Researcher: The target is a bacterial zinc-specific metallo-regulatory protein: MTDDESLDLVKQAIREVGLRATPARIATLQLLRHSSAPLTHAVVAEHLAASGVDKATAFRNLNDMADAGLLRRTELGDHVYRFEEFRPGEDESSSHPHFLCTACGTVSCLDDVKLTAGSQRASQAVGEVTEILLRGRCNDCQQTSP

The starting design is a 66-residue minibinder: QRRLTEEERERAAYYPRVIEMIHLEGPDRAKRAMRRKLPGTLSPHRIERAFLTLLAIATHARLAAQ

A model of the two together, with the target as the first chain:
């Protein structure tokens, strides 16, 4: 996919949720699409500063795009919001699994994590599962030994 | 004041090439090329953070040219 084609798809996605496709919004969504992880306000602002977007604008754009339904705003029990694009077929009631590193705070998307049949039956006896979160130490933090 | 190391100079010279690759070959190919080029100088996490900053710059430049 060429750079022009990638940007045209980003513009279309922004417009489809009723937002103007400003340069700052385009840069924000493009950044999220090419990240391997959901990103915090601070990390997004850090990357966009190099292109002249101020921190307040980055903050507002993330929240506006989440409020419009373009981005998932996730809080994973660590009191920090993270943003990522909804995947095809996802909505507010369904989320792909995540891994939170409790040592460094990095969050990763997990594509191949599913409950076993036994685990699904056990959880369904309690209620509807809307989210799977694994917590642990990532490989980088495990490799940093005393 | 402070002189750049040889490694810092090589990275500074390489980053404009990544931006060019984003424009000509697309972000995914540019990201893969950067990961192959820099693993001995930066960790994978630092390479990704550098790439995302370069992508933000490239995106801004492309939009200004349209």
């Amino acid at each position: 996919m060429t750079d022009d084609e990638s940007l045209d798809l980003v513009k279309q996605a922004i417009r489809e949720v009723g937002l103007r496709a400003t340069p700052a919004r385009i840069a924000t969504l493009q950044l999220l699409r090419h990240s391997s992880a959901p990103l915090t306000h601070a990390v997004v602002a850090e990357h966009l500063a190099a292109s002249g977007v101020d921190k307040a604008t980055a903050f507002r754009n993330l929240n506006d795009m989440a409020d419009a339904g373009l981005l998932r705003r996730t809080e994973l029990g660590d009191h920090v919001y993270r943003f990522e694009e909804f995947r095809p077929g996802e909505d507010e009631s369904s989320s792909h699994p995540h891994f939170l590193c409790t040592a460094c705070g990095t969050v990763s998307c997990l594509d191949d994590v599913k409950l076993t049949a036994g685990s699904q039956r056990a959880s369904q006896a309690v209620g509807e599962v809307t989210e799977i979160l694994l917590r642990g130490r990532c490989n980088d933090c495990q490799q940093t030994s005393p | 004041q402070r002189r750049l190391t040889e490694e810092e100079r090589e990275r500074a010279a390489y980053y404009p090439r990544v931006i060019e690759m984003i424009h000509l070959e697309g972000p995914d190919r540019a990201k893969r090329a950067m990961r192959r080029k820099l693993p001995g100088t930066l960790s994978p996490h630092r390479i990704e953070r550098a790439f995302l900053t370069l992508l933000a710059i490239a995106t801004h430049a492309r939009l200004a040219a349209q």

How does it sit?

Modeller: All structures and binding effects here are predictions from modelled interfaces, not measurements. The binder's third helix lays Leu52, Leu55, Thr59 and Leu63 along a target surface that includes Pro23, Ala27, Leu31 and His34. Binder Arg49 and Arg62 form salt bridges with target Glu46 and Asp4, while the first two helices reach target Asp3 and His34.

Researcher: Would mutating binder His45 to Arg strengthen the grip?

Modeller: No, the predicted grip is far weaker. His45, in the third helix, has no steady target contact, and with arginine the binder cannot be placed reliably. The contacts don't explain why.

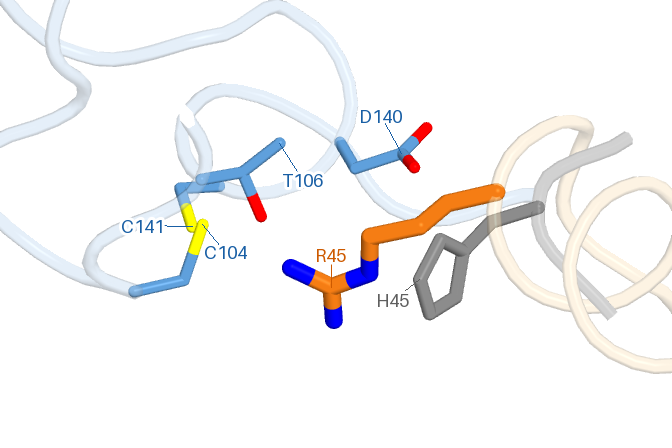
His45 to Arg near target Cys104, Thr106 and Asp140, with the old side chain gray, the new one orange and target residues blue. Here and below, any dashes link polar atoms that lie close in one sampled model; only those that persist from model to model count as bonds in the text.

Researcher: Is Leu55 to Glu with Leu63 to Ala better, worse or the same?

Modeller: Far worse, as modelled, with no dependable pose. In the third helix, Leu55 rests against target Gln30 and His34, and Leu63 against Pro23 and Ile26. Charging one and shortening the other probably spoils hydrophobic packing, though neither can be blamed alone.

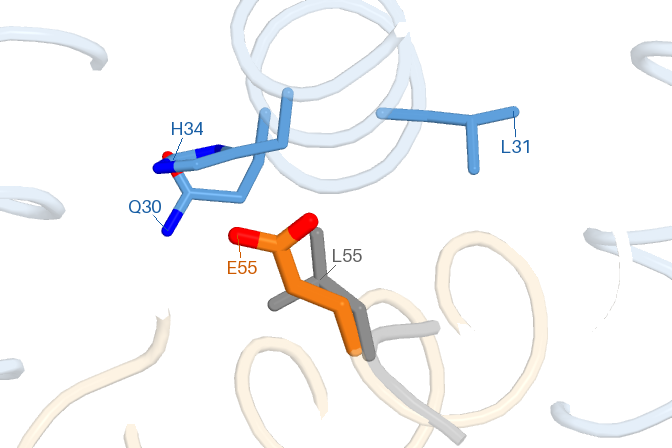
Leu55 to Glu, overlaid on the earlier pose, with target Gln30, Leu31 and His34.

Researcher: Does Pro27 to Arg with Gln66 to Trp compromise binding?

Modeller: Yes, predicted binding suffers badly, and no clear placement emerges. Pro27, in the second helix, touches target His34, and the terminal Gln66 hydrogen-bonds to target Lys11. Either bulky replacement might fit poorly.

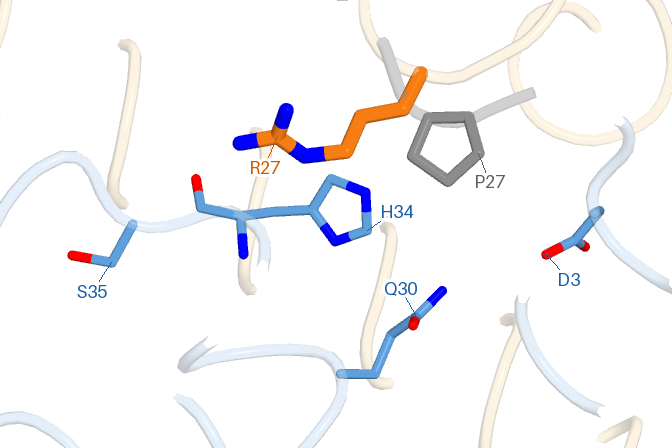
Pro27 to Arg, overlaid on the earlier pose, with target Asp3, Gln30 and His34.

Researcher: Would Thr41 to Gln make a stronger or weaker binder?

Modeller: Much weaker, by prediction. This loop threonine has no steady target contact, yet the variant's pose is uncertain. The loop's shape may matter.

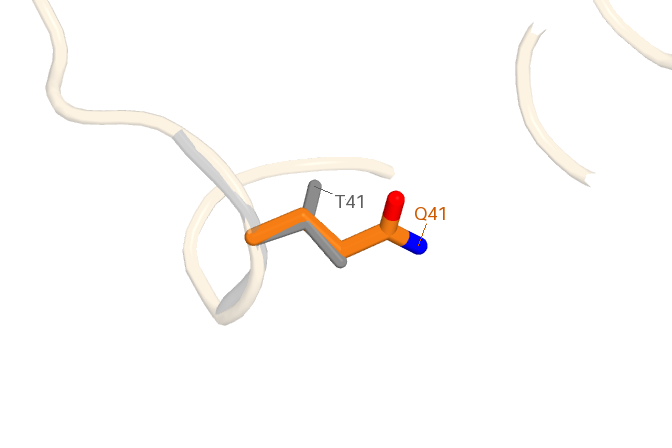
Thr41 to Gln, overlaid on the earlier pose.

Researcher: If the binder carried His45 to Arg and His60 to Leu, would binding get stronger?

Modeller: Yes, it is predicted to get far stronger, and this becomes the best design so far. Arg45 lies against target Thr106, hydrogen-bonds to it and forms a salt bridge with Asp140. Further along the third helix, His60 touches only target Ser51, whereas Leu60 also reaches the nonpolar Pro23 and Ala27. Since Arg45 alone does badly, leucine plausibly seats the helix so that arginine can find its partners. Leu60 alone is untested.

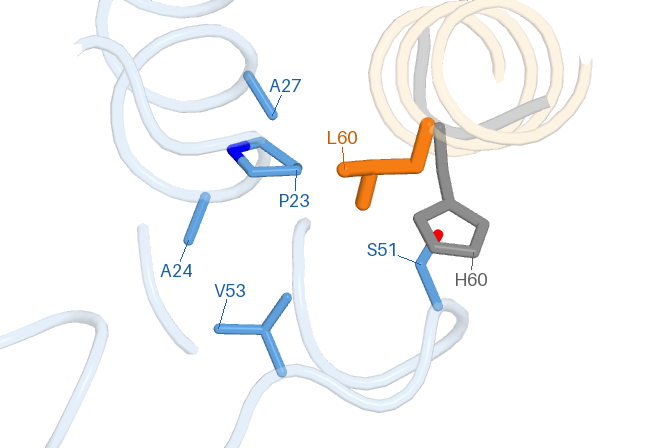
His60 to Leu, with target Pro23, Ala27 and Ser51.

Researcher: With both carried forward, which way does Ile22 to Phe shift affinity?

Modeller: Sharply downward, in the prediction. Ile22, in the first helix, just grazes target Asp3, and phenylalanine leaves no reliable pose. Its ring may be too large for that space.

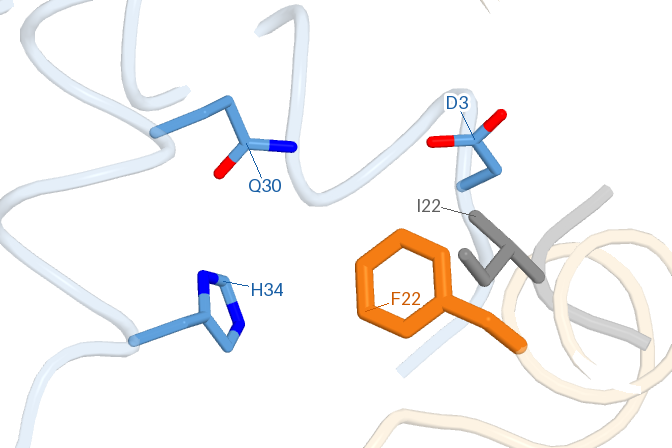
Ile22 to Phe, overlaid on the earlier pose, with target Asp3, Gln30 and His34.

Researcher: Would Arg45 to Lys with Thr59 to Val strengthen the grip?

Modeller: No, the modelled grip weakens. Lys45 keeps the hydrogen bond to target Thr106 but loses the packing there and the Asp140 salt bridge. Val59 adds target Leu7 and Gln30 to threonine's Ala27 contact, and binder Leu55 gains target Leu31. The losses at 45 may outweigh these gains, but the mutations aren't tested separately.

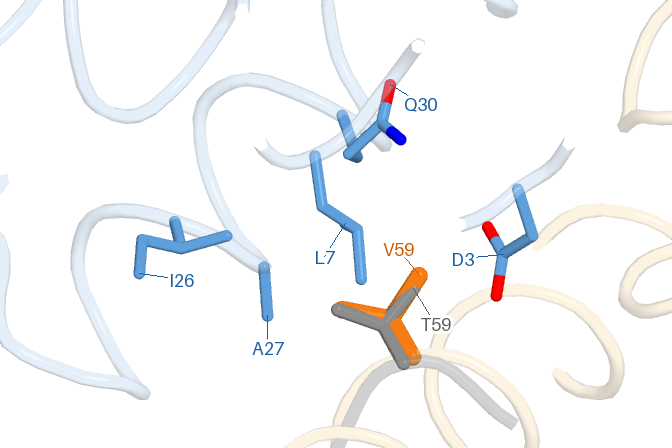
Thr59 to Val, with target Leu7, Ala27 and Gln30.

Researcher: Is His23 to Phe with Glu48 to Asp better, worse or the same?

Modeller: About the same by prediction, so neither is kept. In the first helix, His23's hydrogen bond to target Asp3 becomes a glancing touch. In the third, the shorter Asp48 loses glutamate's contact with target Ser35 and its hydrogen bonds to Ser36. Those bonds appear dispensable here.

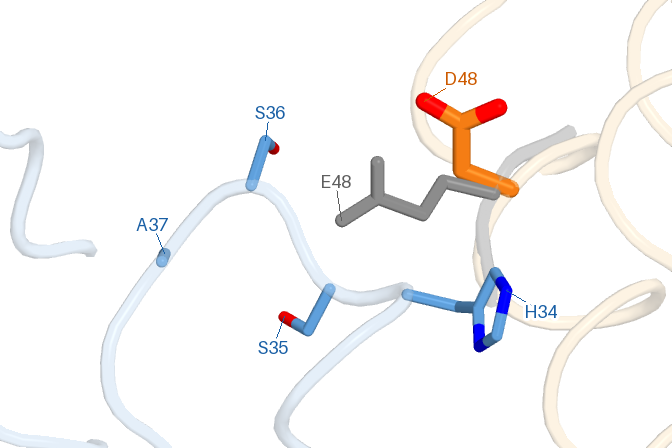
Glu48 to Asp, with target Ser35 and Ser36.

Researcher: Does Lys31 to Arg compromise binding?

Modeller: Yes, computed binding is weaker. Either residue hydrogen-bonds from the second helix to the backbone of target His34. Arginine also leans on that histidine, while binder Glu48 loses contact with target Ser35. The larger group may disturb the local fit.

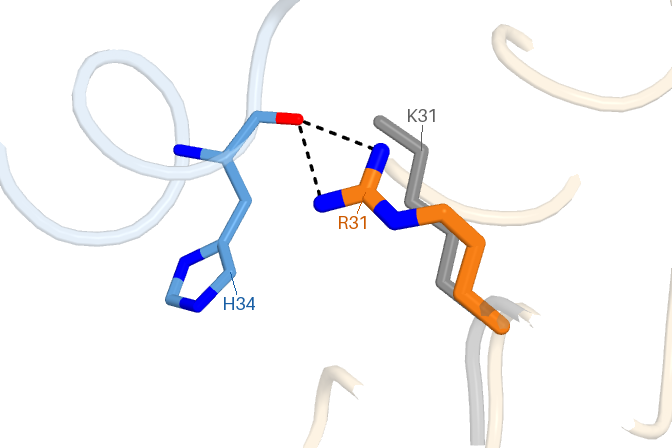
Lys31 to Arg, with target His34.

Researcher: Would Leu52 to Val make a stronger or weaker binder?

Modeller: Weaker, as predicted. Valine meets the same target residues, Leu31, His34, Ser35 and His47, and binder Phe51 gains a contact with His34. Still, valine is shorter and less suited to helices, so it probably fills this site less well.

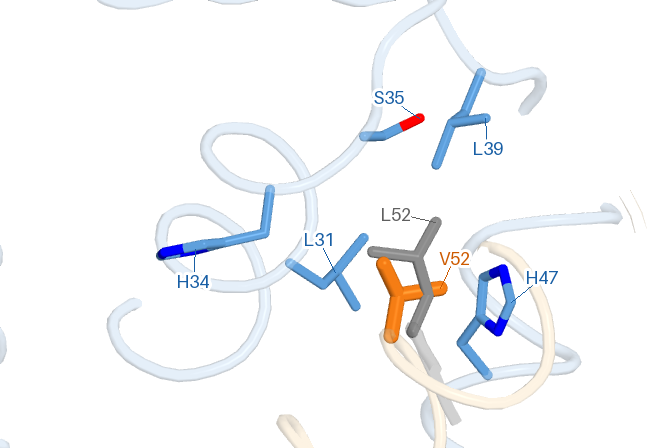
Leu52 to Val, with target Leu31, His34, Ser35 and His47.

Researcher: If the binder carried Ser43 to Asn, would binding get stronger?

Modeller: No, it is expected to weaken instead. Neither residue contacts the target steadily from this loop position. Serine may help start the third helix, but that is conjecture.

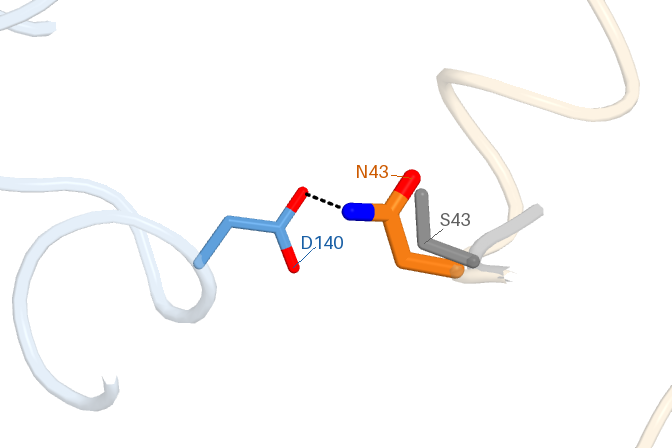
Ser43 to Asn, with target Asp140.

Researcher: Which way does His23 to Tyr shift affinity?

Modeller: Downward; predicted affinity drops steeply. Histidine hydrogen-bonds to target Asp3, and tyrosine yields no trustworthy pose. The design with Phe23 tolerates losing that bond, so tyrosine's extra hydroxyl may be the difficulty, although that design also carries Asp48.

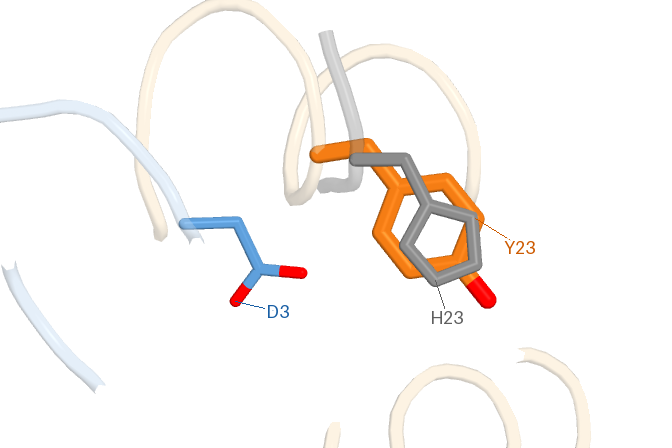
His23 to Tyr, overlaid on the earlier pose, with target Asp3.

Researcher: Would Ala61 to Gln strengthen the grip?

Modeller: Yes, predicted binding strengthens, and Gln61 joins the best design so far. Neither residue at this third-helix position has a steady target contact, so the contacts leave the gain unexplained.

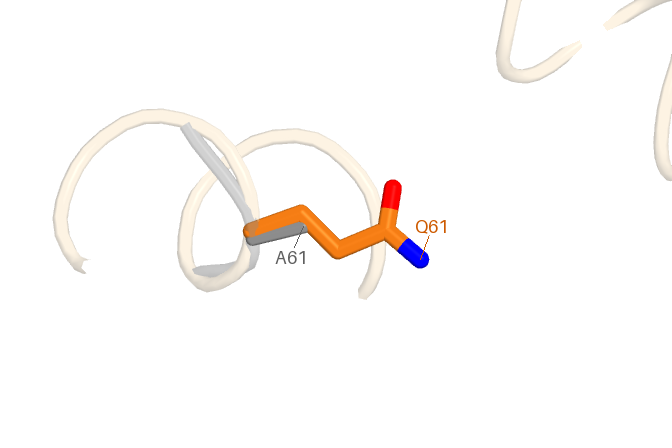
Ala61 to Gln on the binder.

Researcher: Is Met21 to Ala better, worse or the same as that design?

Modeller: Much the same, as computed, and it isn't kept. Neither side chain engages the target from the first helix, though binder Ile57 loses its contact with target Ala50.

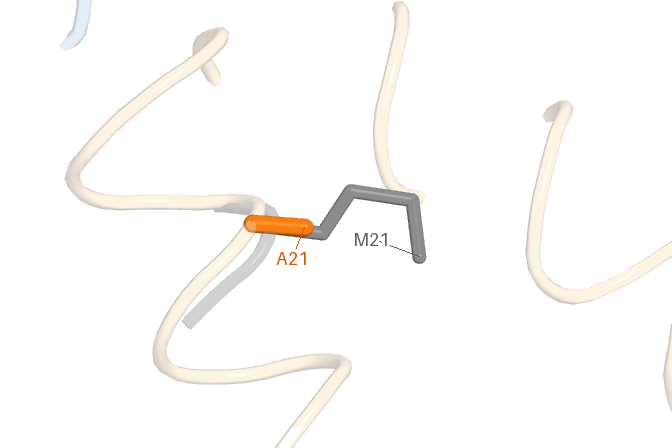
Met21 to Ala on the binder.

Researcher: Does Lys37 to His with Arg46 to Gln compromise binding?

Modeller: No, predicted binding roughly matches the best design so far, which stays. These positions, in the second and third helices, lack steady target contacts before and after, so their positive charges seem unnecessary.

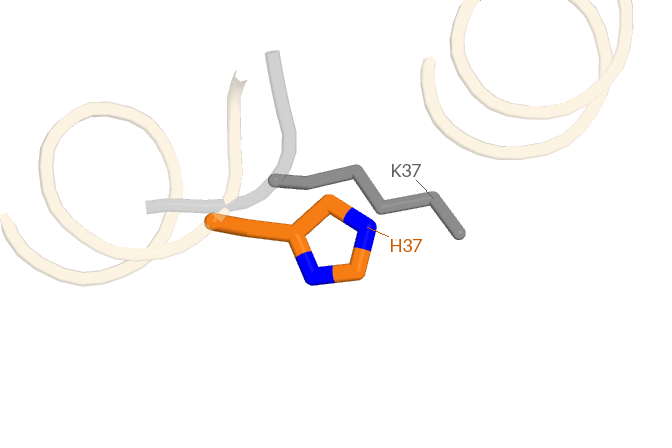
Lys37 to His on the binder.

Researcher: Would Glu6 to Arg make a stronger or weaker binder?

Modeller: Neither; the prediction is comparable, and Glu6 stays. This first-helix position lies away from the target, which probably explains why reversing its charge matters little.

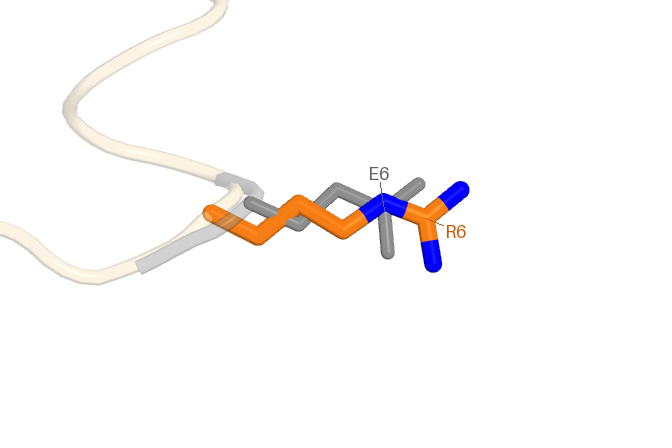
Glu6 to Arg on the binder.

Researcher: If the binder carried Ile22 to Met and Ile57 to Ala, would binding get stronger?

Modeller: No, modelled binding weakens. Met22 loses the faint touch on target Asp3. In the third helix, Ile57 rests on target Ala50, whereas alanine only brushes Ser51. Binder Pro27 moves from target His34 to Asp3, and binder Asp28 and Phe51 gain target Ser6 and His34. Meanwhile, binder Arg49 loses its salt bridge to Glu46, and Leu60 loses Ser51. This suggests a shifted, poorer fit, which either mutation could cause.

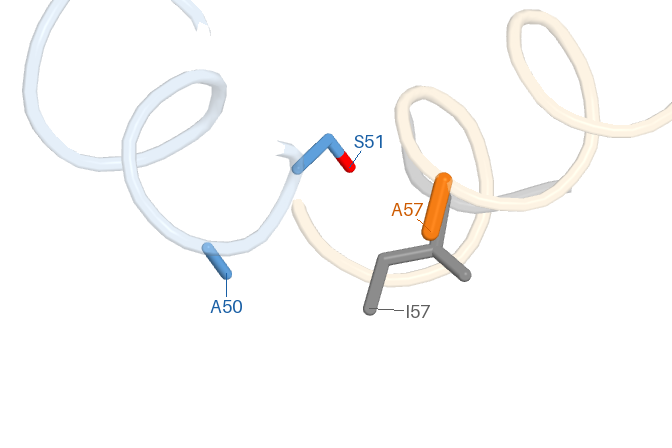
Ile57 to Ala, with target Ala50 and Ser51.

Researcher: Which design is best overall?

Modeller: The one carrying His45 to Arg, His60 to Leu and Ala61 to Gln, predicted to bind far better than the start, with a confidently modelled interface: QRRLTEEERERAAYYPRVIEMIHLEGPDRAKRAMRRKLPGTLSPRRIERAFLTLLAIATLQRLAAQ

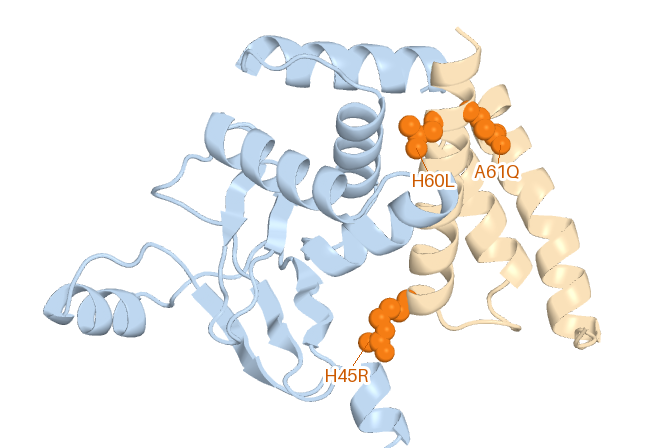
The final complex, with the target pale blue, the binder pale orange and the changed side chains as orange spheres.

Researcher: What does this target want from a binder?

Modeller: The predictions favor a helix with leucines at 52, 55, 60 and 63 covering the target from Pro23 to His34, and Ile57 against target Ala50. Around that hydrophobic strip, binder Arg45, Arg49 and Arg62 pair with target Asp140, Glu46 and Asp4, though Arg45 is favored only alongside Leu60. Glutamine is preferred to alanine at 61, for unclear reasons.

They disfavor shortening Leu52, or putting Phe at 22, Tyr at 23 or Arg at 31. Paired mutations also caution against charging or trimming the hydrophobic strip, lysine at 45, and bulk at 27 and 66. Finally, they favor keeping binder Thr41 and Ser43 in the loop, even though neither holds the target directly.